Designing a nanobody against a Methanofollis protoporphyrinogen oxidase

The target is menaquinone-dependent protoporphyrinogen oxidase from Methanofollis: MTERILVAYASRYGSTEEIARVIADEIRDRGYEVDCINVMEVEDVTPYAAVVAGSPIYMGKWLPEAVDLAKHFRVELNERPLAAFAVGYSMKEESDLIRKSARASMNELRMYVHPQTEGTFAGKFDPEGMSTSDLQIMKMARAAPGDARDWTAIRNWARALPSVLFTLEEQA

The starting binder is a nanobody: QLQLVESGGGLVQAGGSMRLSCAASGTGRLSIMGWHRQAPGKQRELVAKIVARFTNYDDSVKGRFTISRDNTKNTVYLQMNSLKVEDTAVYYCAARGVIDPDSVYWGQGTQVTVSS

The two are predicted to dock like this:
């Protein structure tokens, strides 16, 4: 039986969805079956040997629907390996403060589940199609539009996931 | 604090069967459980592991060994059938915790000796 992995993502404007699909493709290239599904469409996690959950960061937090996945499937997720990732446009600036804030975006998630590894990635800001409230937040942060995604970092993180999730030996 | 205790080892004739058990004590949840073995003069090697209901086996034991898990007792089993002299080793239970995923917990080992 080939292990199946779920990549479950929340996304408002597509940036995090694109990251999730690249993560899924890298895991597939390692020889695994992978489903890449929006968190609101996940009906069951028990078919999967491991789960990778991801969300963009809004107002310093994961989206509610992404945390709701962990609440709903708390028991099942705590019986299998879990990885988590957060995507934020502020991550385009490499600072310890910004990295700590991105990791803190997963604090509510950790109330329910325990990711074995966590990734934090820069996102994309495209004002076209964004809600008025989200645009106001970006305006207050003086953010300029752009695509700050580091596909090499994302692919490298994803390529290492099967080893991190499935090993039963001490990690050096 | 989590402790792993193996039982069920001993001496068995080639072609015979043996069942190993490993009970985990403590309140921590375990994401992965499994068995390693170390034959004389050889490196420790993974024999089988179980993640939720998914099992993986080393090629040398596939079809002969079956790993299973009782979540209500935090216990993992290794049913070993059609044993060969080459299966002679110290068998170690191993587990990875959910809360401290960088750590692997090990039992003290149980000797399995297969005589011809």
């Amino acid at each position: 039986m080939t292990e199946r992995i779920l990549v479950a993502y929340a996304s408002r404007y597509g940036s995090t969805e694109e990251i999730a699909r690249v993560i899924a493709d890298e895991i597939r290239d390692r020889g695994y079956e992978v489903d890449c599904i929006n968190v609101m469409e996940v009906e069951d996690v028990t078919p999967y040997a491991a789960v990778v959950a991801g969300s963009p960061i809004y107002m310093g937090k994961w989206l509610p629907e992404a945390v709701d996945l962990a609440k709903h499937f708390r028991v099942e997720l705590n019986e299998r390996p879990l990885a988590a990732f957060a995507v934020g446009y502020s991550m385009k600036e490499e600072s310890d403060l910004i990295r700590k804030s991105a990791r803190a975006s997963m604090n509510e998630l950790r109330m329910y589940v325990h990711p074995q590894t966590e990734g934090t990635f820069a996102g994309k800001f495209d004002p076209e199609g964004m809600s008025t409230s989200d645009l106001q937040i970006m305006k207050m942060a003086r953010a300029a539009p752009g695509d700050a995604r580091d596909w090499t970092a994302i692919r490298n993180w994803a390529r290492a996931l099967p080893s991190v999730l499935f090993t039963l030996e001490e990690q050096a | 604090q989590l402790q792993l205790v193996e039982s069920g080892g001993g001496l068995v004739q080639a072609g015979g069967s043996m069942r190993l058990s490993c009970a985990a004590s403590g309140t921590g949840r375990l994401s992965i459980m499994g068995w390693h073995r170390q034959a004389p003069g050889k490196q420790r090697e993974l024999v089988a592991k179980i993640v939720a209901r998914f099992t993986n086996y080393d090629d040398s034991v596939k079809g002969r060994f079956t790993i299973s898990r009782d979540n209500t007792k935090n216990t993992v089993y290794l049913q070993m059938n059609s044993l060969k002299v080459e299966d002679t080793a110290v068998y170690y239970c191993a587990a990875r915790g959910v809360i401290d995923p960088d750590s692997v917990y090990w039992g003290q080992g149980t000797q399995v000796t297969v005589s011809s």

The site is mostly loops, with some helix, and includes target residues Thr46 to Ala49, Asn78 to Pro81, His114, Gln116 and the C-terminal stretch from Val164 to Gln171. Numbering is sequential along each chain and follows no antibody scheme. All structures and binding effects here are computed, with none measured in a laboratory.

The first trial makes R29S, S31L and A52L in the binder. Ser31 rests against target Arg80, which Ala52 only grazes, while Arg29 brushes target Val75, Asn78 and Glu79. Do these substitutions improve recognition of the target?

Prediction: Yes, recognition improves, and this becomes the current lead. Both leucines pack against target Glu79 and Arg80, and Leu31 also reaches target Gln116, while Ser29 stays peripheral. The leucines probably cover the carbon-rich stems of these polar side chains, though no substitution can be credited alone.

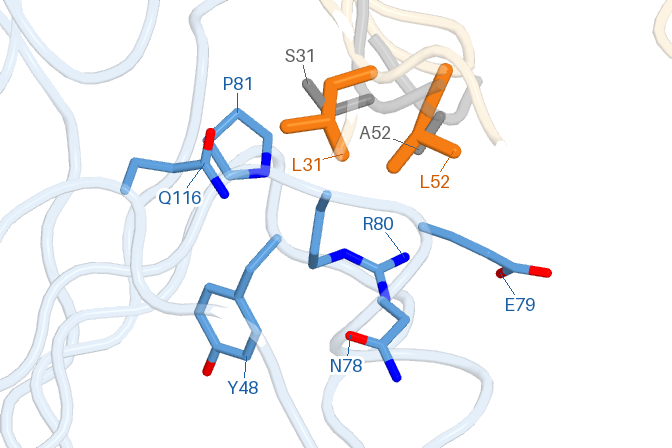
S31L and A52L near target Glu79, Arg80 and Gln116, with old side chains gray, new ones orange and target residues blue. Each close-up shows one of several predicted models, with close polar atoms joined by dashes; a bond that most other predictions lack is treated as absent in the text.

Next come I32T and R96W. Binder Ile32 touches target Phe166 and Leu168, and Arg96 hydrogen-bonds to target Gln116 and the backbone of Val164, Leu165 and Thr167. How does this variant compare with the current lead?

Prediction: It binds far worse, with no reliable placement on the target. Tryptophan probably cannot reproduce arginine's spread of hydrogen bonds, and threonine offers less nonpolar surface.

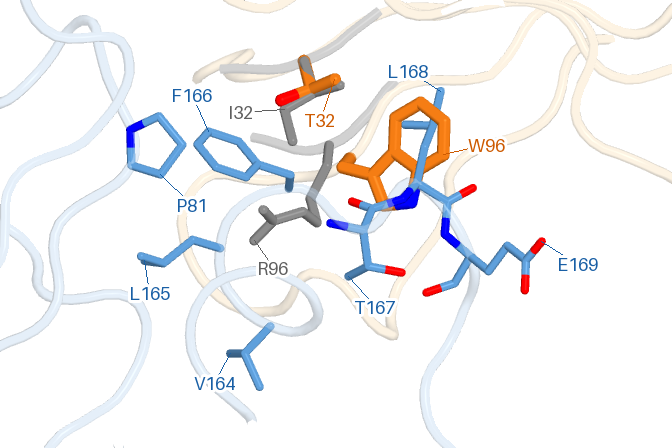
R96W and I32T overlaid on the lead's pose, beside target Val164 to Glu169.

G97D and P101V alter the binder's CDR3 loop, where Gly97 skims target Gln116 and Pro101 sits against it. Do they weaken the binder's hold?

Prediction: Yes, greatly, and the bound arrangement becomes uncertain. Glycine and proline have unusual backbone preferences, so replacing them may reshape the loop.

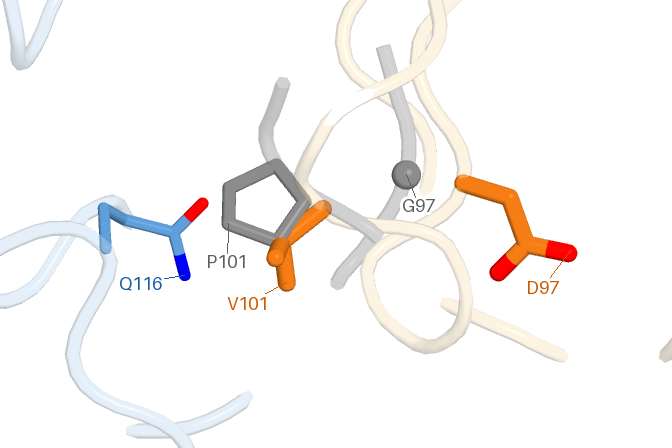
P101V and G97D overlaid on the lead's pose, beside target Gln116.

L31S and R53G replace the leucine against target Glu79, Arg80 and Gln116 and an arginine that grazes target Met1, Thr46 and Pro47. Which way does affinity shift?

Prediction: Sharply downward, with no dependable pose. Lost leucine packing is a plausible cause, though glycine may also loosen CDR2.

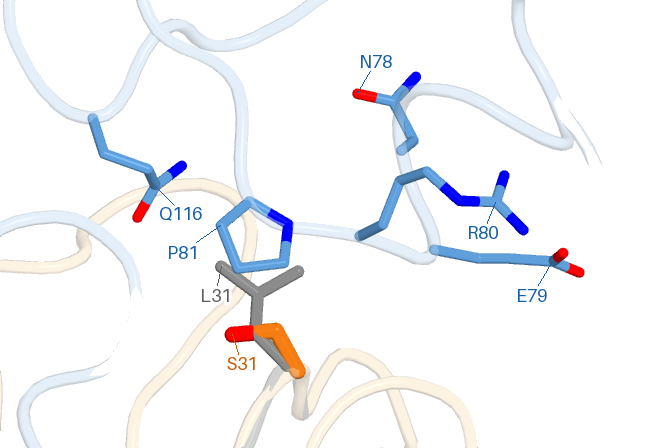
L31S overlaid on the lead's pose, near target Glu79, Arg80 and Gln116.

P101F and V104L change binder Pro101, which lies against target Gln116, and Val104, which meets target Leu168, Glu169 and Glu170. Is the pair expected to enhance or reduce affinity?

Prediction: It is expected to enhance it, and both substitutions join the current lead. Phe101 keeps target Gln116 and adds Leu165, while Leu104 retains valine's partners. Binder Leu46 and Lys49 now pack against target Leu168, and Leu31 reaches target Pro81, although Arg96 loses hydrogen bonds to target Gln116 and Val164. Burying more nonpolar surface may outweigh that loss.

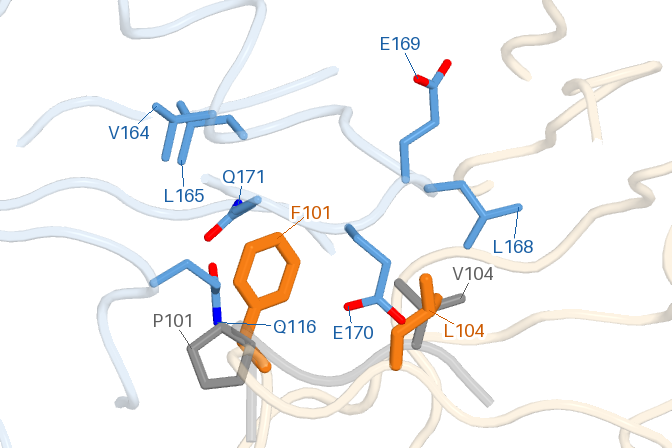
V104L and P101F near target Gln116, Leu165 and Leu168 to Glu170.

L31S now comes with F101Y. Binder Leu31 covers target Glu79, Arg80, Pro81 and Gln116, and Phe101 touches target Gln116 and Leu165. Does recognition improve?

Prediction: No, it worsens greatly. Ser31 keeps only target Pro81. Tyr101 packs against target Gln116 and hydrogen-bonds to its backbone but leaves Leu165, while binder Val98 loses its contacts with target His114 and Gln116. The new hydrogen bond apparently cannot repay these losses.

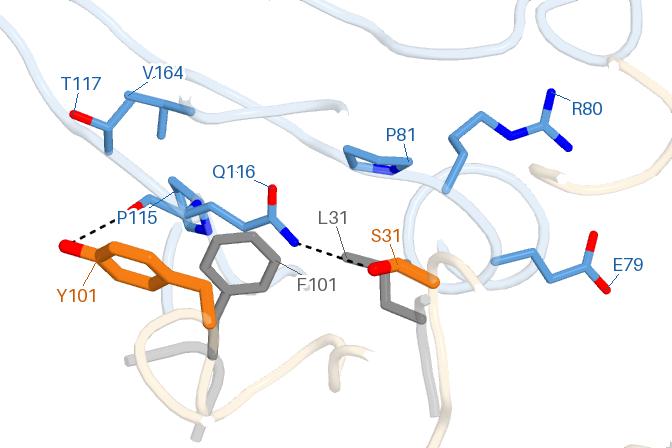
F101Y and L31S near target Glu79 to Pro81 and Gln116.

K49I, A95V and L104Y all surround target Leu168. Binder Lys49 touches it and hydrogen-bonds to the backbone of target Phe166, Ala95 grazes it, and Leu104 lies along target Leu168 to Glu170. How does the variant compare with the current lead?

Prediction: It binds much worse and finds no convincing pose. Isoleucine cannot make lysine's hydrogen bond, and the two enlarged side chains may crowd the site.

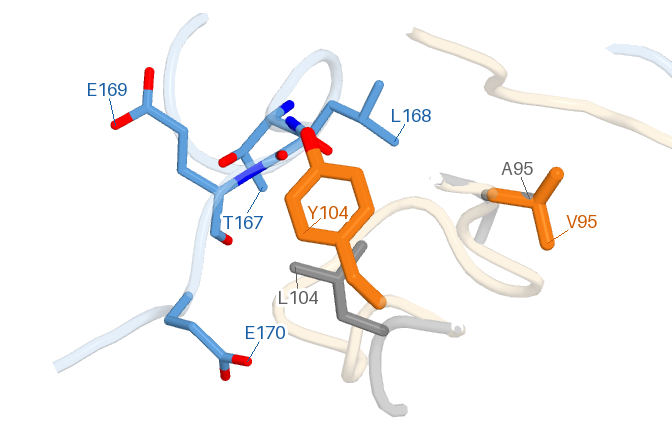
L104Y and A95V overlaid on the lead's pose, beside target Thr167 to Glu170.

L52V, R96H and F101D follow. Binder Leu52 contacts target Glu79 and Arg80, Arg96 hydrogen-bonds to the backbone of target Thr167 and Glu169, and Phe101 meets target Gln116 and Leu165. Is the hold reduced?

Prediction: Yes, severely, leaving no trustworthy contacts to inspect. All three side chains get shorter, and aspartate is probably a poor neighbor for the target's leucine.

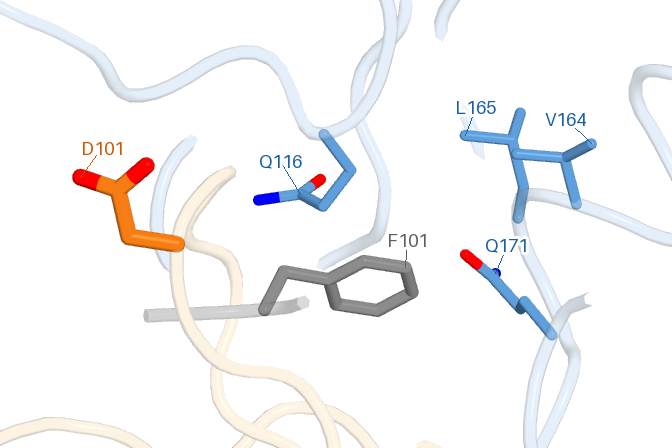
F101D overlaid on the lead's pose, near target Gln116 and Leu165.

I32Y and I99T replace two binder isoleucines, the first against target Phe166 and Leu168, the second against target His114. In which direction does affinity move?

Prediction: Steeply downward, with no settled pose. Tyrosine may be too bulky at position 32, and threonine may cover the histidine less well.

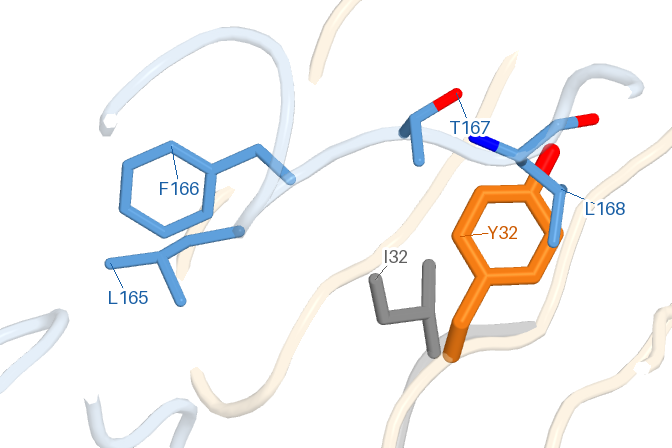
I32Y overlaid on the lead's pose, beside target Phe166 and Leu168.

I32N and R96T put small polar residues in place of the isoleucine against target Phe166 and Leu168 and the arginine bonded to the neighboring target backbone. Should this enhance or reduce affinity?

Prediction: A large reduction is expected, and the binder cannot be placed with confidence. It likely loses both nonpolar packing and hydrogen bonds along the target's C-terminal stretch.

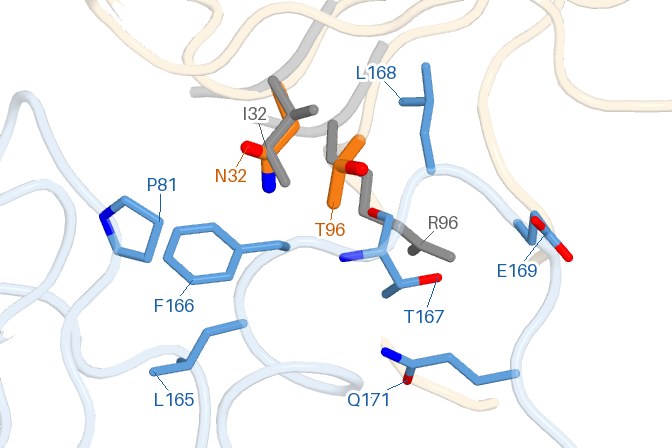
R96T and I32N overlaid on the lead's pose, beside target Phe166 to Glu169.

V51T and R53Y sit in CDR2, where binder Val51 rests on target Pro81 and Arg53 just reaches target Thr46 and Pro47. Do they improve recognition?

Prediction: No, recognition is far worse, and no clear pose emerges. Threonine resembles valine in shape, but its hydroxyl may suit the proline ring poorly. The tyrosine could equally be responsible.

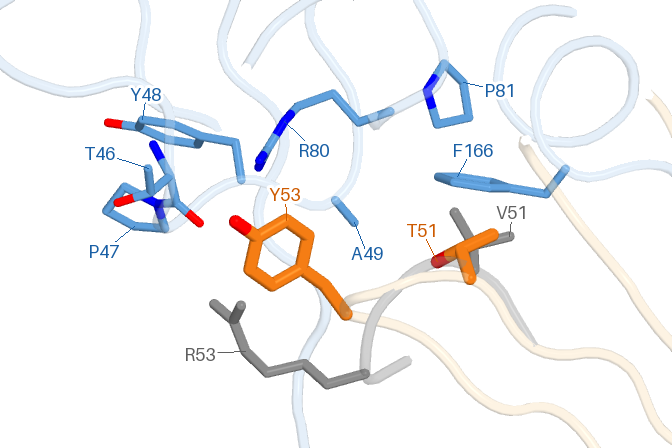
R53Y and V51T overlaid on the lead's pose, near target Thr46, Pro47 and Pro81.

L31F and M33L change binder Leu31, nestled among target Glu79 to Pro81 and Gln116, and Met33, which scarcely meets target Leu168. How does binding compare with the current lead?

Prediction: It is far weaker, with no reliable complex. A rigid ring may not fit where leucine does, or replacing methionine may disturb the nanobody's own packing.

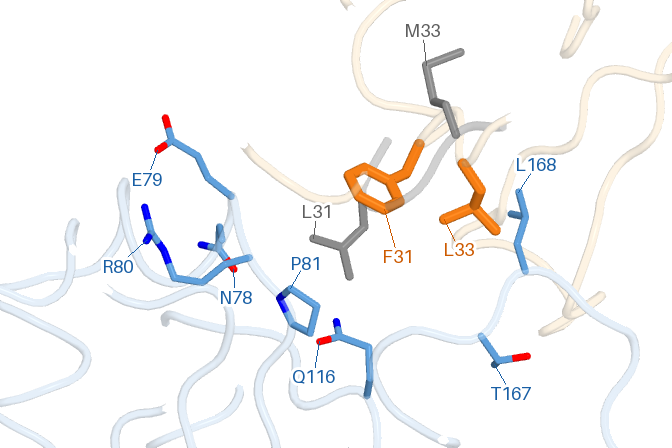
L31F and M33L overlaid on the lead's pose, near target Arg80, Gln116 and Leu168.

R53Y returns with F54H and R96I. Binder Arg53 brushes target Thr46 and Pro47, Phe54 lies against target Glu3, Tyr48 and Ala49, and Arg96 bonds to the backbone of target Thr167 and Glu169. Does the hold loosen?

Prediction: Yes, drastically, and the pose is unresolved. Isoleucine's side chain cannot donate hydrogen bonds, which may explain the drop, though the CDR2 substitutions could contribute.

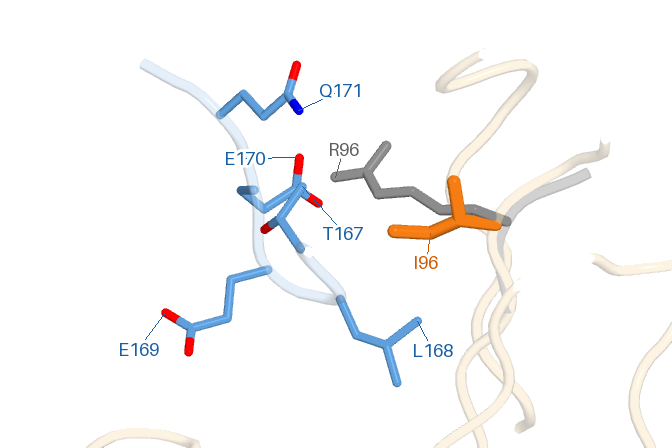
R96I overlaid on the lead's pose, beside target Thr167 to Gln171.

F54H, R96Q and L104Q replace that same phenylalanine and arginine, along with the leucine against target Leu168 to Glu170. Is the set expected to enhance or reduce affinity?

Prediction: It is expected to reduce it greatly, with no credible pose. Glutamine lacks arginine's reach and charge, and making two nonpolar contacts more polar probably adds to the cost.

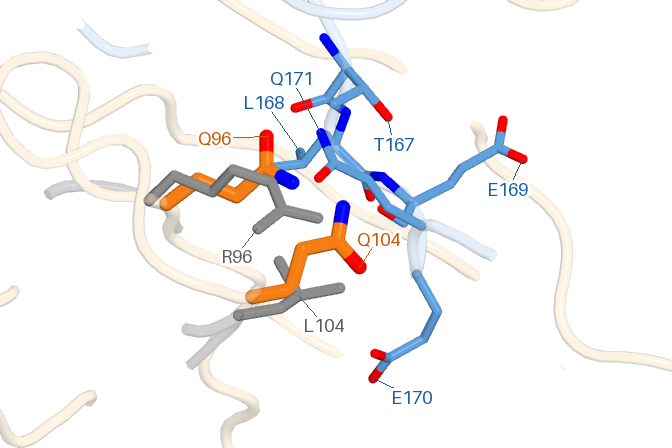
R96Q and L104Q overlaid on the lead's pose, beside target Thr167 to Gln171.

R53G and I99R remove the arginine skimming target Thr46 and Pro47 and install one where binder Ile99 meets target His114. Which way does affinity go?

Prediction: Far downward. Gly53 has no lasting target contact, Arg99 still touches target His114, and binder Phe101 slips off target Leu165. Binder Phe54 and Val98 gain target Met1 and Asn78, respectively. These modest changes do not readily explain so large a drop.

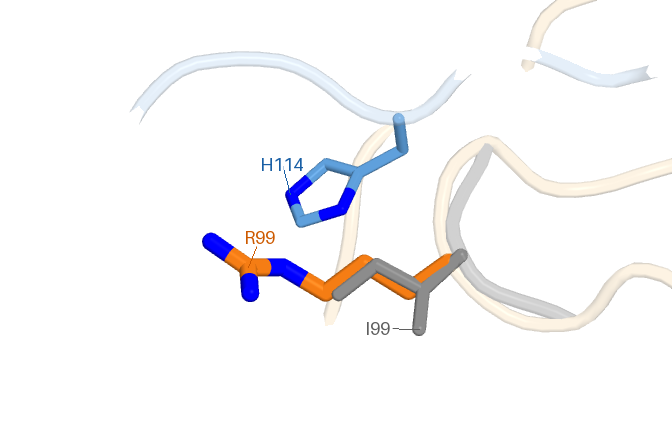
I99R beside target His114.

The best design carries R29S, S31L, A52L, P101F and V104L. It is predicted to bind far better than the starting nanobody, with moderate confidence in its modelled interface.

Its sequence is: QLQLVESGGGLVQAGGSMRLSCAASGTGSLLIMGWHRQAPGKQRELVAKIVLRFTNYDDSVKGRFTISRDNTKNTVYLQMNSLKVEDTAVYYCAARGVIDFDSLYWGQGTQVTVSS

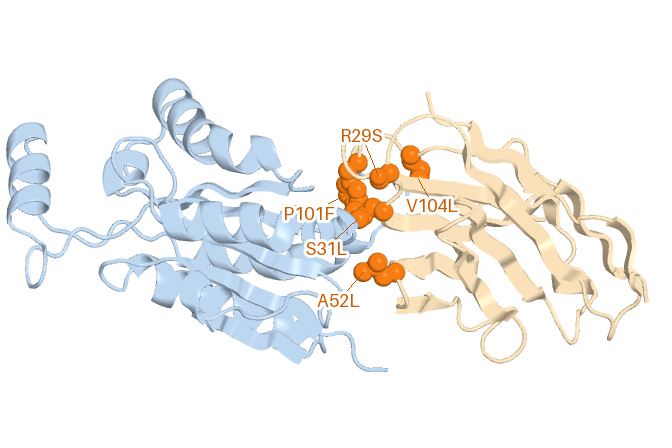
The final complex, with the target pale blue, the binder pale orange and side chains that differ from the start as orange spheres.

For this target, the predictions favor surrounding its Leu168 with binder Ile32, His36, Leu46, Lys49, Ala94 and Leu104, while His36, Lys49 and Arg96 hydrogen-bond to the target backbone nearby. They favor leucines at binder positions 31 and 52 over target Glu79 and Arg80, and phenylalanine at 101 reaching target Leu165. Nonpolar binder residues complete the interface: Val51 on target Pro81, Phe54 on target Tyr48 and Ala49, and Val98 and Ile99 on target His114.

The predictions disfavor variants that replace binder Arg96, put serine or phenylalanine at 31, or bring polar groups to 32, 51, 54, 99, 101 or 104. Because the substitutions always come in groups, each of these preferences is an inference from combined changes.